# Changing a nanobody's interface with a thioredoxin family protein

The target was a thioredoxin family protein from Thermodesulfobacteriota.

Target sequence: MKIEVLGSGCKKCEELYENTKTALFELQKDIILEKISDVNYIAKMGVFMTPALVINGNVVSVGKSLSKDEIKTKILEYSKNE

Starting nanobody, numbered sequentially rather than by an antibody scheme: QVQLVESGGGLVRPGGSLRLSCAASGSTSDIYAMGWYRQAPGKQRELVARIFELGSTNYADSVKGRFTISRDNAKNAVYLQMNSLKPEDTAVYYCNARAYVGGTVEYWGQGTQVTVSS

The two are predicted to dock like this:
Amino acid sequence: MKIEVLGSGCKKCEELYENTKTALFELQKDIILEKISDVNYIAKMGVFMTPALVINGNVVSVGKSLSKDEIKTKILEYSKNE
Amino acid sequence: QVQLVESGGGLVRPGGSLRLSCAASGSTSDIYAMGWYRQAPGKQRELVARIFELGSTNYADSVKGRFTISRDNAKNAVYLQMNSLKPEDTAVYYCNARAYVGGTVEYWGQGTQVTVSS
């Protein structure tokens, strides 16, 4: 499983990243995290407002910082579909 | 940066035991998991055991019940107790650490040889 946090340099971007780190730390799973700031990559993903949370290539949130618990819920939903 | 130093490898007869140690130094606070991989000649490197910061463990099916991963109270070192060793356990064993620093970062030790032979 791979998690991508799209966007950096804004308050919501940093909040989403930190909340994602905390969620992943608490899940105790072998999950790869990437923090992506490349605007060309972000646009190619169809994302026009940062931050965004991407789980296994699926954009699951755009333009907001999710709480750690919301992020855990999203991750567990996508883990079941594997 | 994190440096990992393994020790405890060697030559042992089938059915014997070894205890591997890995000491982590440097910027260790962002480490969320440490573990052991192994690579035998002509094979791909495979996960042997992993321990997470909050205590969860994962084992390869081939070592379950024989190997136990643990760590010290300071979380600066991990240990692999290897019991009932078999010739197929022969490999170079690598310590691995994973951290979240702007994303997932991996650190690797130099490896320690474990040889199980008559």
């Amino acid at each position: 499983m791979k998690i991508e946090v799209l966007g950096s340099g804004c308050k919501k971007c940093e909040e989403l990243y930190e909340n994602t780190k905390t969620a992943l730390f608490e899940l105790q799973k072998d999950i790869i995290l990437e923090k992506i700031s490349d605007v060309n990559y972000i646009a190619k993903m169809g994302v026009f407002m940062t931050p965004a949370l991407v789980i296994n290539g699926n954009v699951v949130s755009v333009g907001k910082s999710l709480s750690k618990d919301e992020i855990k819920t999203k991750i567990l939903e996508y883990s079941k579909n594997e | 940066q994190v440096q990992l130093v393994e020790s405890g490898g060697g030559l042992v007869r089938p059915g014997g035991s070894l205890r591997l140690s890995c000491a982590a130094s440097g910027s260790t606070s962002d480490i969320y998991a440490m573990g052991w991989y192994r690579q035998a000649p002509g094979k791909q490197r495979e996960l042997v055991a992993r321990i997470f910061e909050l205590g969860s463990t994962n084992y390869a099916d081939s070592v379950k019940g024989r190997f136990t991963i643990s760590r010290d109270n300071a979380k600066n070192a991990v240990y692999l107790q290897m019991n009932s060793l078999k010739p197929e356990d022969t490999a170079v064993y690598y310590c691995n650490a994973r951290a979240y620093v702007g994303g997932t970062v991996e650190y690797w030790g130099q490896g320690t040889q474990v040889t199980v032979s008559s």

All structures and outcomes were computational predictions, and none was measured in a laboratory.

1. The first round combined L54→Y in CDR2 with Y100→W in CDR3, and the variant ranked far worse than the starting design. Binder L54 had rested against target F25 and Q28. Binder Y100 had packed against target K21, L24 and L33 and hydrogen-bonded to the backbone of I31. The larger rings may have crowded these sites, but the variant could not be placed reliably, and neither change could be blamed separately.

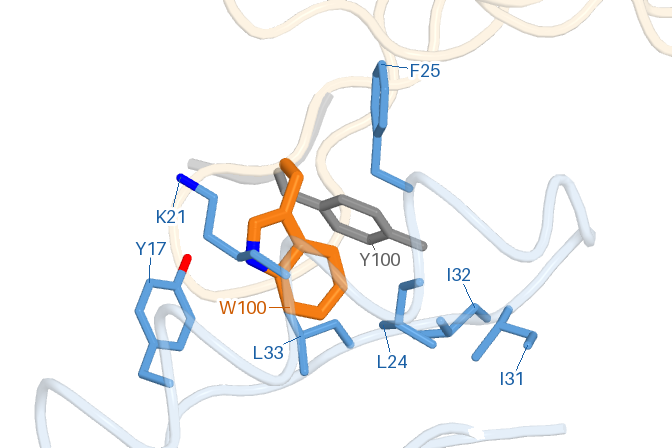
Y100→W overlaid on the earlier pose near target K21, L24, I31 and L33, with the old side chain gray, the new one orange and target residues blue. Here and below, any dashes link polar atoms that lie close in one sampled model; some don't hold up in repeat predictions, and the text doesn't count them.

2. With R50→K in CDR2 and G103→T in CDR3, predicted binding was improved. Lysine kept arginine's salt bridge to target D30. Position 103 traded a backbone hydrogen bond to target Y17 for a bond to the backbone of target L33 and packing against E34. Binder Y32 gained a hydrogen bond to target D30 and binder R98 packed against it, while binder L54 left target F25. Either region could have supplied the benefit, and both changes entered the current lead.

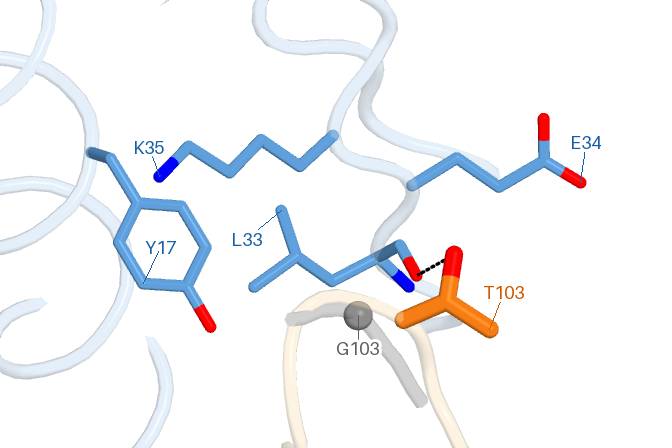
G103→T beside target Y17, L33, E34 and K35.

3. Y32→R, in CDR1, was predicted to be severely damaging. The tyrosine had lain against target F25 and D30, hydrogen-bonding to the latter. Although arginine might seem a natural partner for an aspartate, no dependable binding arrangement emerged. A nearby opposite charge was apparently not enough to accommodate this long, flexible side chain.

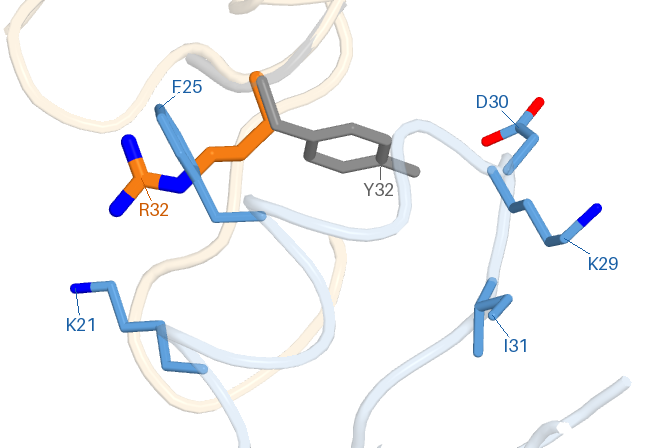
Y32→R overlaid on the earlier pose near target F25, K29 and D30.

4. Pairing F52→H in CDR2 with T103→F gave a design far inferior to the current lead. Binder F52 had covered target loop residues Q28, K29 and D30, while T103 had bonded to the backbone of target L33. Histidine offered a smaller, more polar ring, and phenylalanine lacked threonine's hydroxyl. Either could have mattered, but the modelled complex was too uncertain to tell.

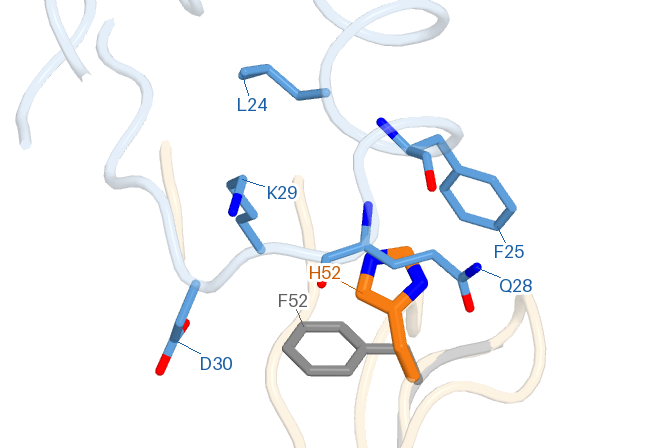
F52→H overlaid on the earlier pose beside target Q28, K29 and D30.

5. Y32→N on its own was predicted to weaken binding greatly. Asparagine can form hydrogen bonds, but it is much shorter than the tyrosine that had reached both F25 and D30 on the target. With no trustworthy placement of the variant, the contacts could not establish why this lead tolerated it so poorly.

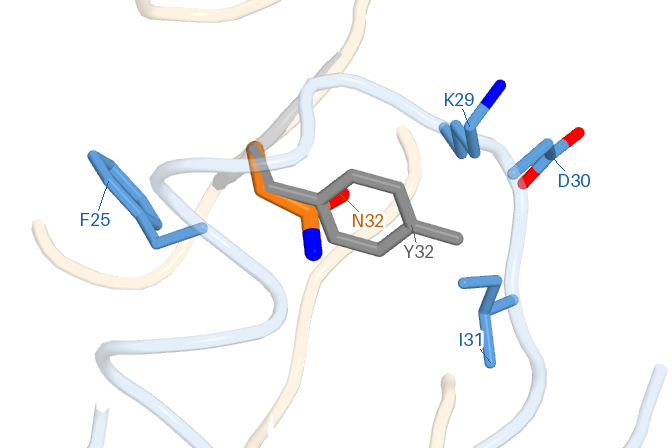
Y32→N overlaid on the earlier pose near target F25 and D30.

6. Two CDR3 changes, R98→G and Y100→Q, together ranked far worse. Glycine removed the side chain that had formed a salt bridge with target D30, and glutamine replaced the ring lying against target K21, L24 and L33. Losing a charge pair and a broad packing surface at once plausibly explained why no convincing complex was found, though their shares could not be separated.

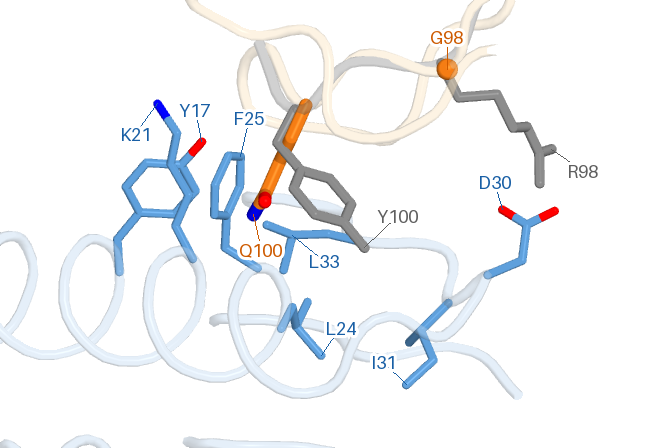
R98→G and Y100→Q overlaid on the earlier pose near target K21, L24, D30 and L33.

7. Predicted binding was also sharply reduced by Y100→M alone. Methionine is hydrophobic, but it has neither a flat ring to lay between the target's helix and strand nor a hydroxyl for the backbone of target I31. The variant's position was uncertain. This single change suggested that the site needed tyrosine's shape, its hydrogen bond or both.

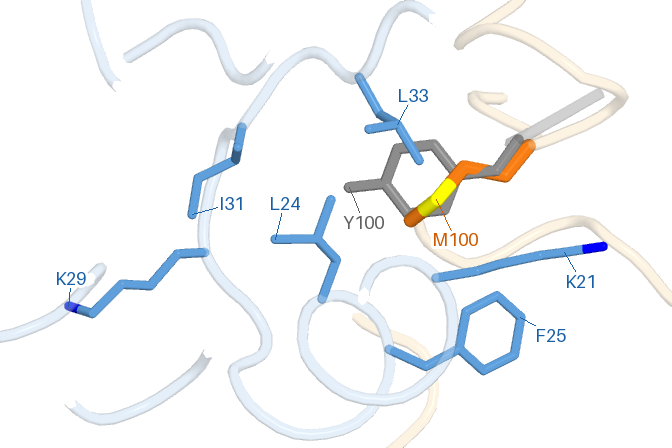
Y100→M among target K21, L24, F25, I31 and L33.

8. F52→Y with G102→P in CDR3 was far inferior by the score. The backbone of binder G102 had hydrogen-bonded to target Y17 and to the backbone of K35. Proline restricts backbone shape and lacks an amide hydrogen, so it may have disrupted this arrangement. The hydroxyl added at position 52, beside the target loop, was another possible cause, and no reliable structure distinguished them.

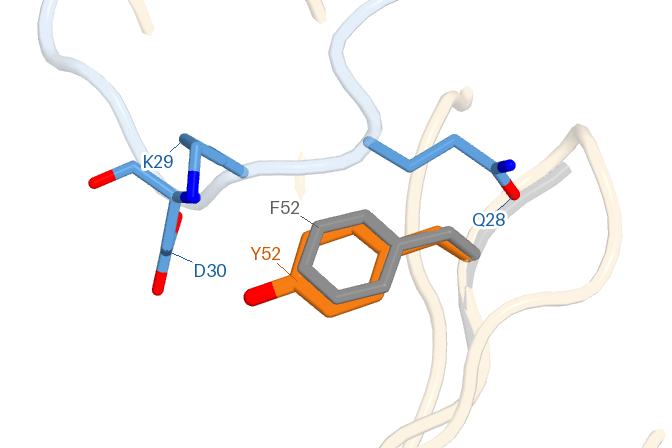
F52→Y overlaid on the earlier pose against target Q28, K29 and D30.

9. The combination of F52→H and G102→E was predicted to be highly damaging. It made the ring facing the target loop more polar and added a charged side chain where glycine had approached target Y17 and K35. Glutamate could in principle have paired with that lysine, but the prediction offered no credible complex to support the idea.

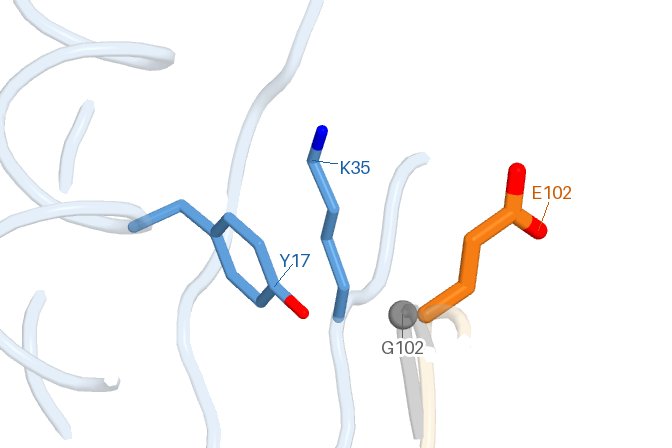
G102→E overlaid on the earlier pose near target Y17 and K35.

10. Changing G102→W and T104→M in CDR3 left the design ranked far below the current lead. Binder T104 had packed against target I32 and bonded to the backbone of L33 through both its own backbone and its side chain. Methionine lacks threonine's hydroxyl and strand-favoring branch, while tryptophan adds great bulk. Either might have disturbed pairing with the target strand, although the new contacts were unresolved.

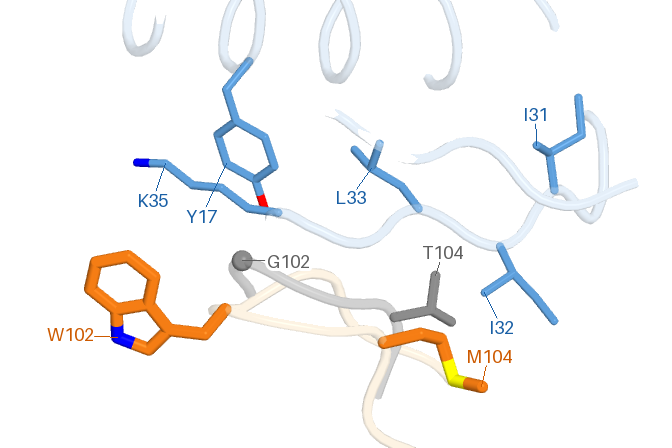
G102→W and T104→M alongside target Y17, I32, L33 and K35.

11. When Y32→L accompanied F52→Y, predicted binding fell steeply. Both original rings had touched target D30, with binder Y32 also reaching target F25 and binder F52 reaching target Q28 and K29. The variant had no well-defined pose. Tyrosine at position 52 had now appeared in two unfavorable pairs, which cast suspicion on it without isolating its effect.

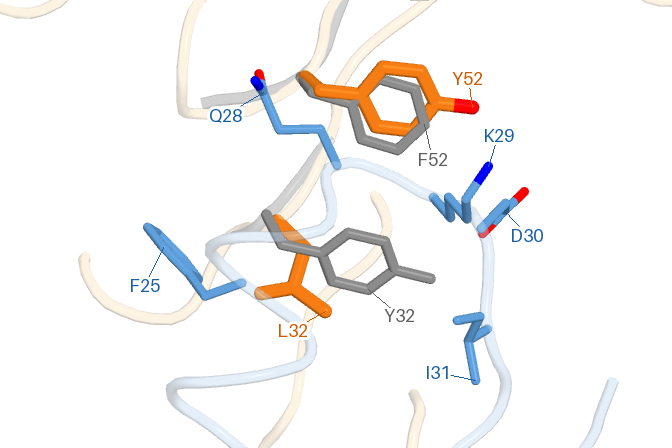
Y32→L and F52→Y overlaid on the earlier pose near target F25, Q28, K29 and D30.

12. The single change F52→E ranked far worse. It removed the ring covering target Q28, K29 and D30 and introduced a negative charge near that aspartate. Lost packing and charge repulsion were both reasonable explanations, inferred from the lead's structure because the variant could not be positioned with confidence.

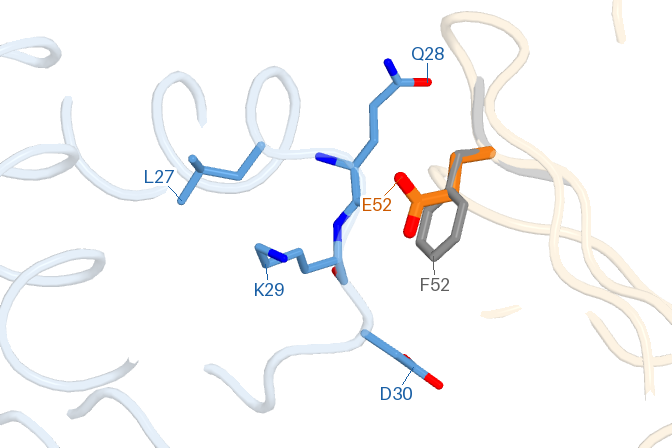
F52→E overlaid on the earlier pose beside target L27, Q28, K29 and D30.

13. S56→P, in CDR2, was predicted to weaken binding. Proline still touched target Q28, but the hydrogen bonds from serine's backbone and side chain disappeared, as did the one from neighboring binder G55. Farther away, binder G102 lost its bond to the backbone of target K35 while binder T103 gained one. Proline's rigidity and missing amide hydrogen probably suited a loop that held Q28 through its backbone poorly.

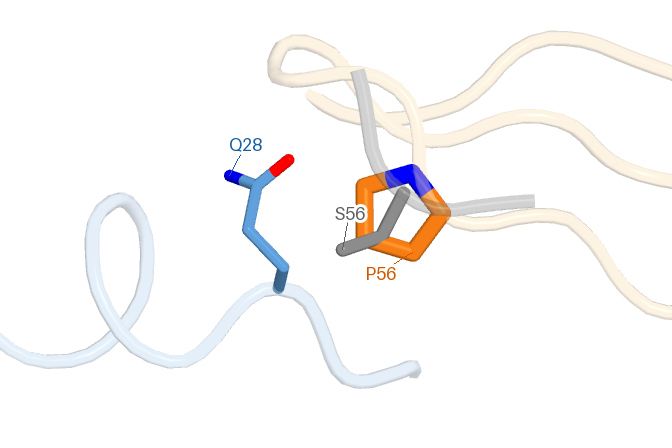
S56→P next to target Q28.

14. E53→R, also in CDR2, was predicted to be advantageous. Glutamate had only grazed target F25, whereas arginine packed against it, although binder S56 lost its side-chain bond to target Q28. Arginine's long chain and flat, positive end group generally suit an aromatic ring better than a carboxylate does, which may explain the gain. The change joined K50 and T103 in the current lead.

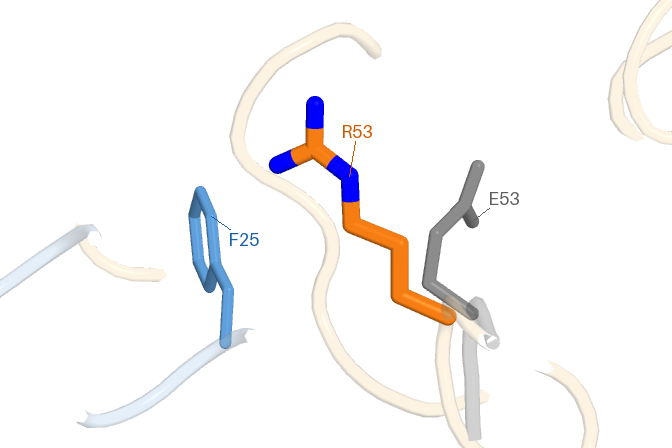
E53→R next to target F25.

15. G55→A in CDR2 together with G102→T was inferior to the new lead. Both positions kept their backbone hydrogen bonds, A55 to target Q28 and T102 to target Y17 and K35, and threonine added packing against K35. The contacts therefore did not explain the decline. One or both sites may have preferred a backbone shape that glycine adopts more easily.

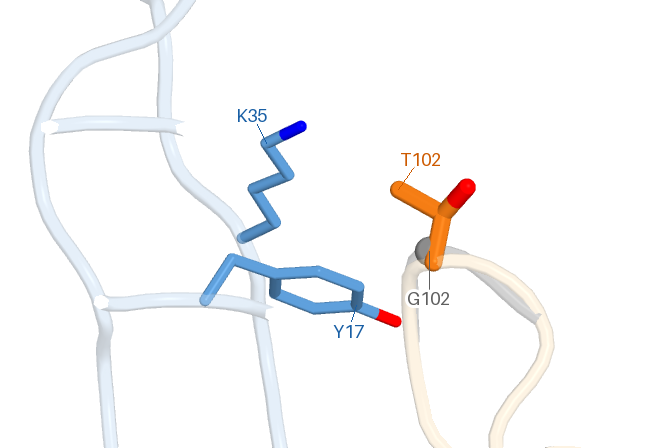
G102→T with target Y17 and K35.

16. After G55→E alone, predicted binding was greatly reduced. The backbone bond to target Q28 survived, but the glutamate side chain found no partner. Elsewhere, target D30 lost its hydrogen bond from binder Y32 and its packing with binder R98. A preference for glycine at position 55 would fit both this round and the previous one, though the contacts did not prove it.

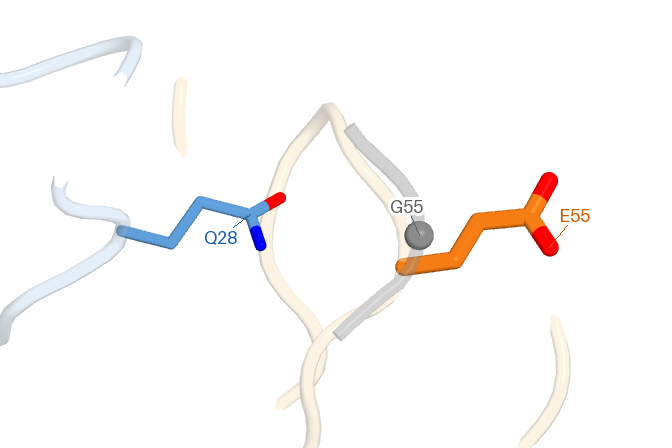
G55→E beside target Q28.

17. D30→E, in the binder's own CDR1, ranked far worse. The longer side chain kept the salt bridge to target K21 but no longer packed against it. The target's D30 again lost its hydrogen bond from binder Y32 and its packing with binder R98. Since charge was conserved, the extra length may have upset the spacing between the proteins.

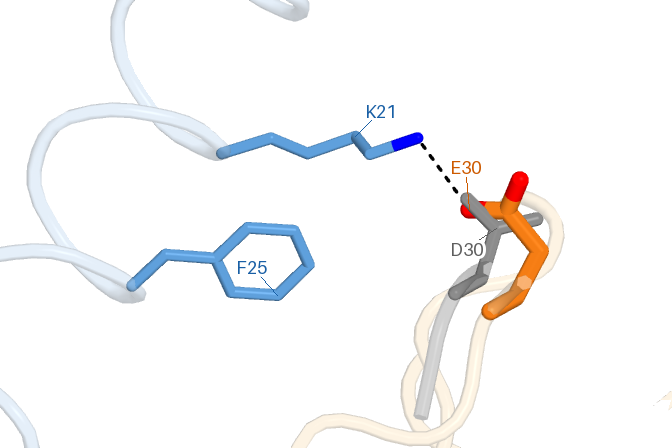
Binder D30→E near target K21 and F25.

18. Y32→N combined with S56→K was superior by the score and became the current lead. N32 still touched target F25 but made no hydrogen bond to target D30, while K56 retained the packing and backbone bond with target Q28. New packing joined binder K50 to target D30 and binder L54 to target E26, and binder T103 bonded to target E34. Binder R98 lost its packing against target D30, so the two contacts lost there in rounds 16 and 17 were evidently dispensable in this design. Because Y32→N had been so damaging in round 5, its effect appeared to depend on K56, R53 or both.

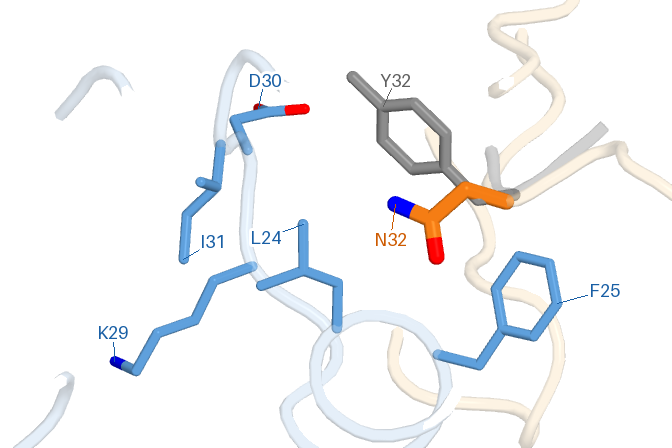
Y32→N among target L24, F25, K29, D30 and I31.

19. R53→I with T104→A was predicted to weaken binding severely. Isoleucine replaced the arginine lying against target F25. Alanine removed the hydroxyl that bonded to the backbone of target L33 and offered less surface to I32. Either loss could have been responsible, and the modelled complex was too doubtful to show which. Neither change was kept.

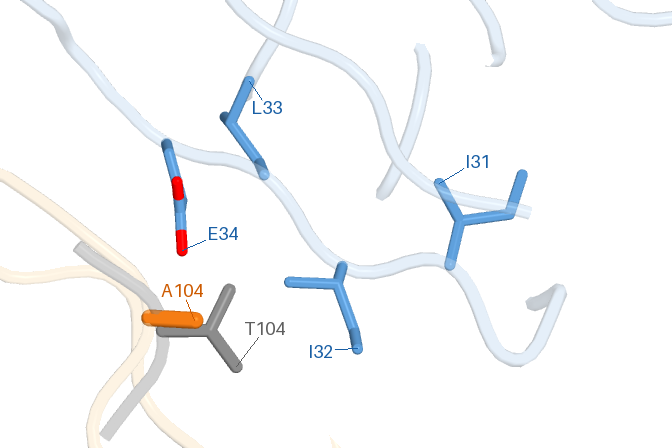
T104→A alongside target I31, I32, L33 and E34.

The best design was the lead from round 18, carrying Y32→N, R50→K, E53→R, S56→K and G103→T. It ranked far better than the starting nanobody, and its interface was predicted with moderate confidence.

Final sequence: QVQLVESGGGLVRPGGSLRLSCAASGSTSDINAMGWYRQAPGKQRELVAKIFRLGKTNYADSVKGRFTISRDNAKNAVYLQMNSLKPEDTAVYYCNARAYVGTTVEYWGQGTQVTVSS

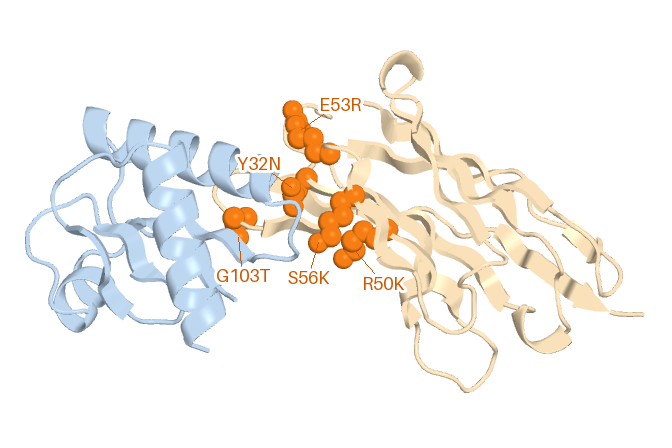
The whole final complex, with the target pale blue, the binder pale orange and side chains that differ from the start shown as orange spheres.

Against this target, the predictions favored two aromatic anchors on the binder: Y100 between the target's helix and strand, and F52 against its loop at Q28 and K29. Around them, positive side chains at binder positions 50 and 98 paired with target D30, a short acidic one at binder position 30 paired with target K21, and arginine at 53 lay against target F25. Binder position 32 also touched F25, but asparagine there was favored only alongside R53 and K56.

Backbone hydrogen bonds carried much of the remaining modelled interface. Binder residues 54 to 56 held target Q28, with glycine preferred at 55, while binder G102, T103 and T104 followed the target strand from I32 to K35. The predictions argued against replacing either aromatic anchor, lengthening binder D30, or placing glutamate at 55 or proline at 56. They also favored keeping glycine at 102 and threonine at 103 and 104, although that evidence, like the evidence for R98, came only from paired changes.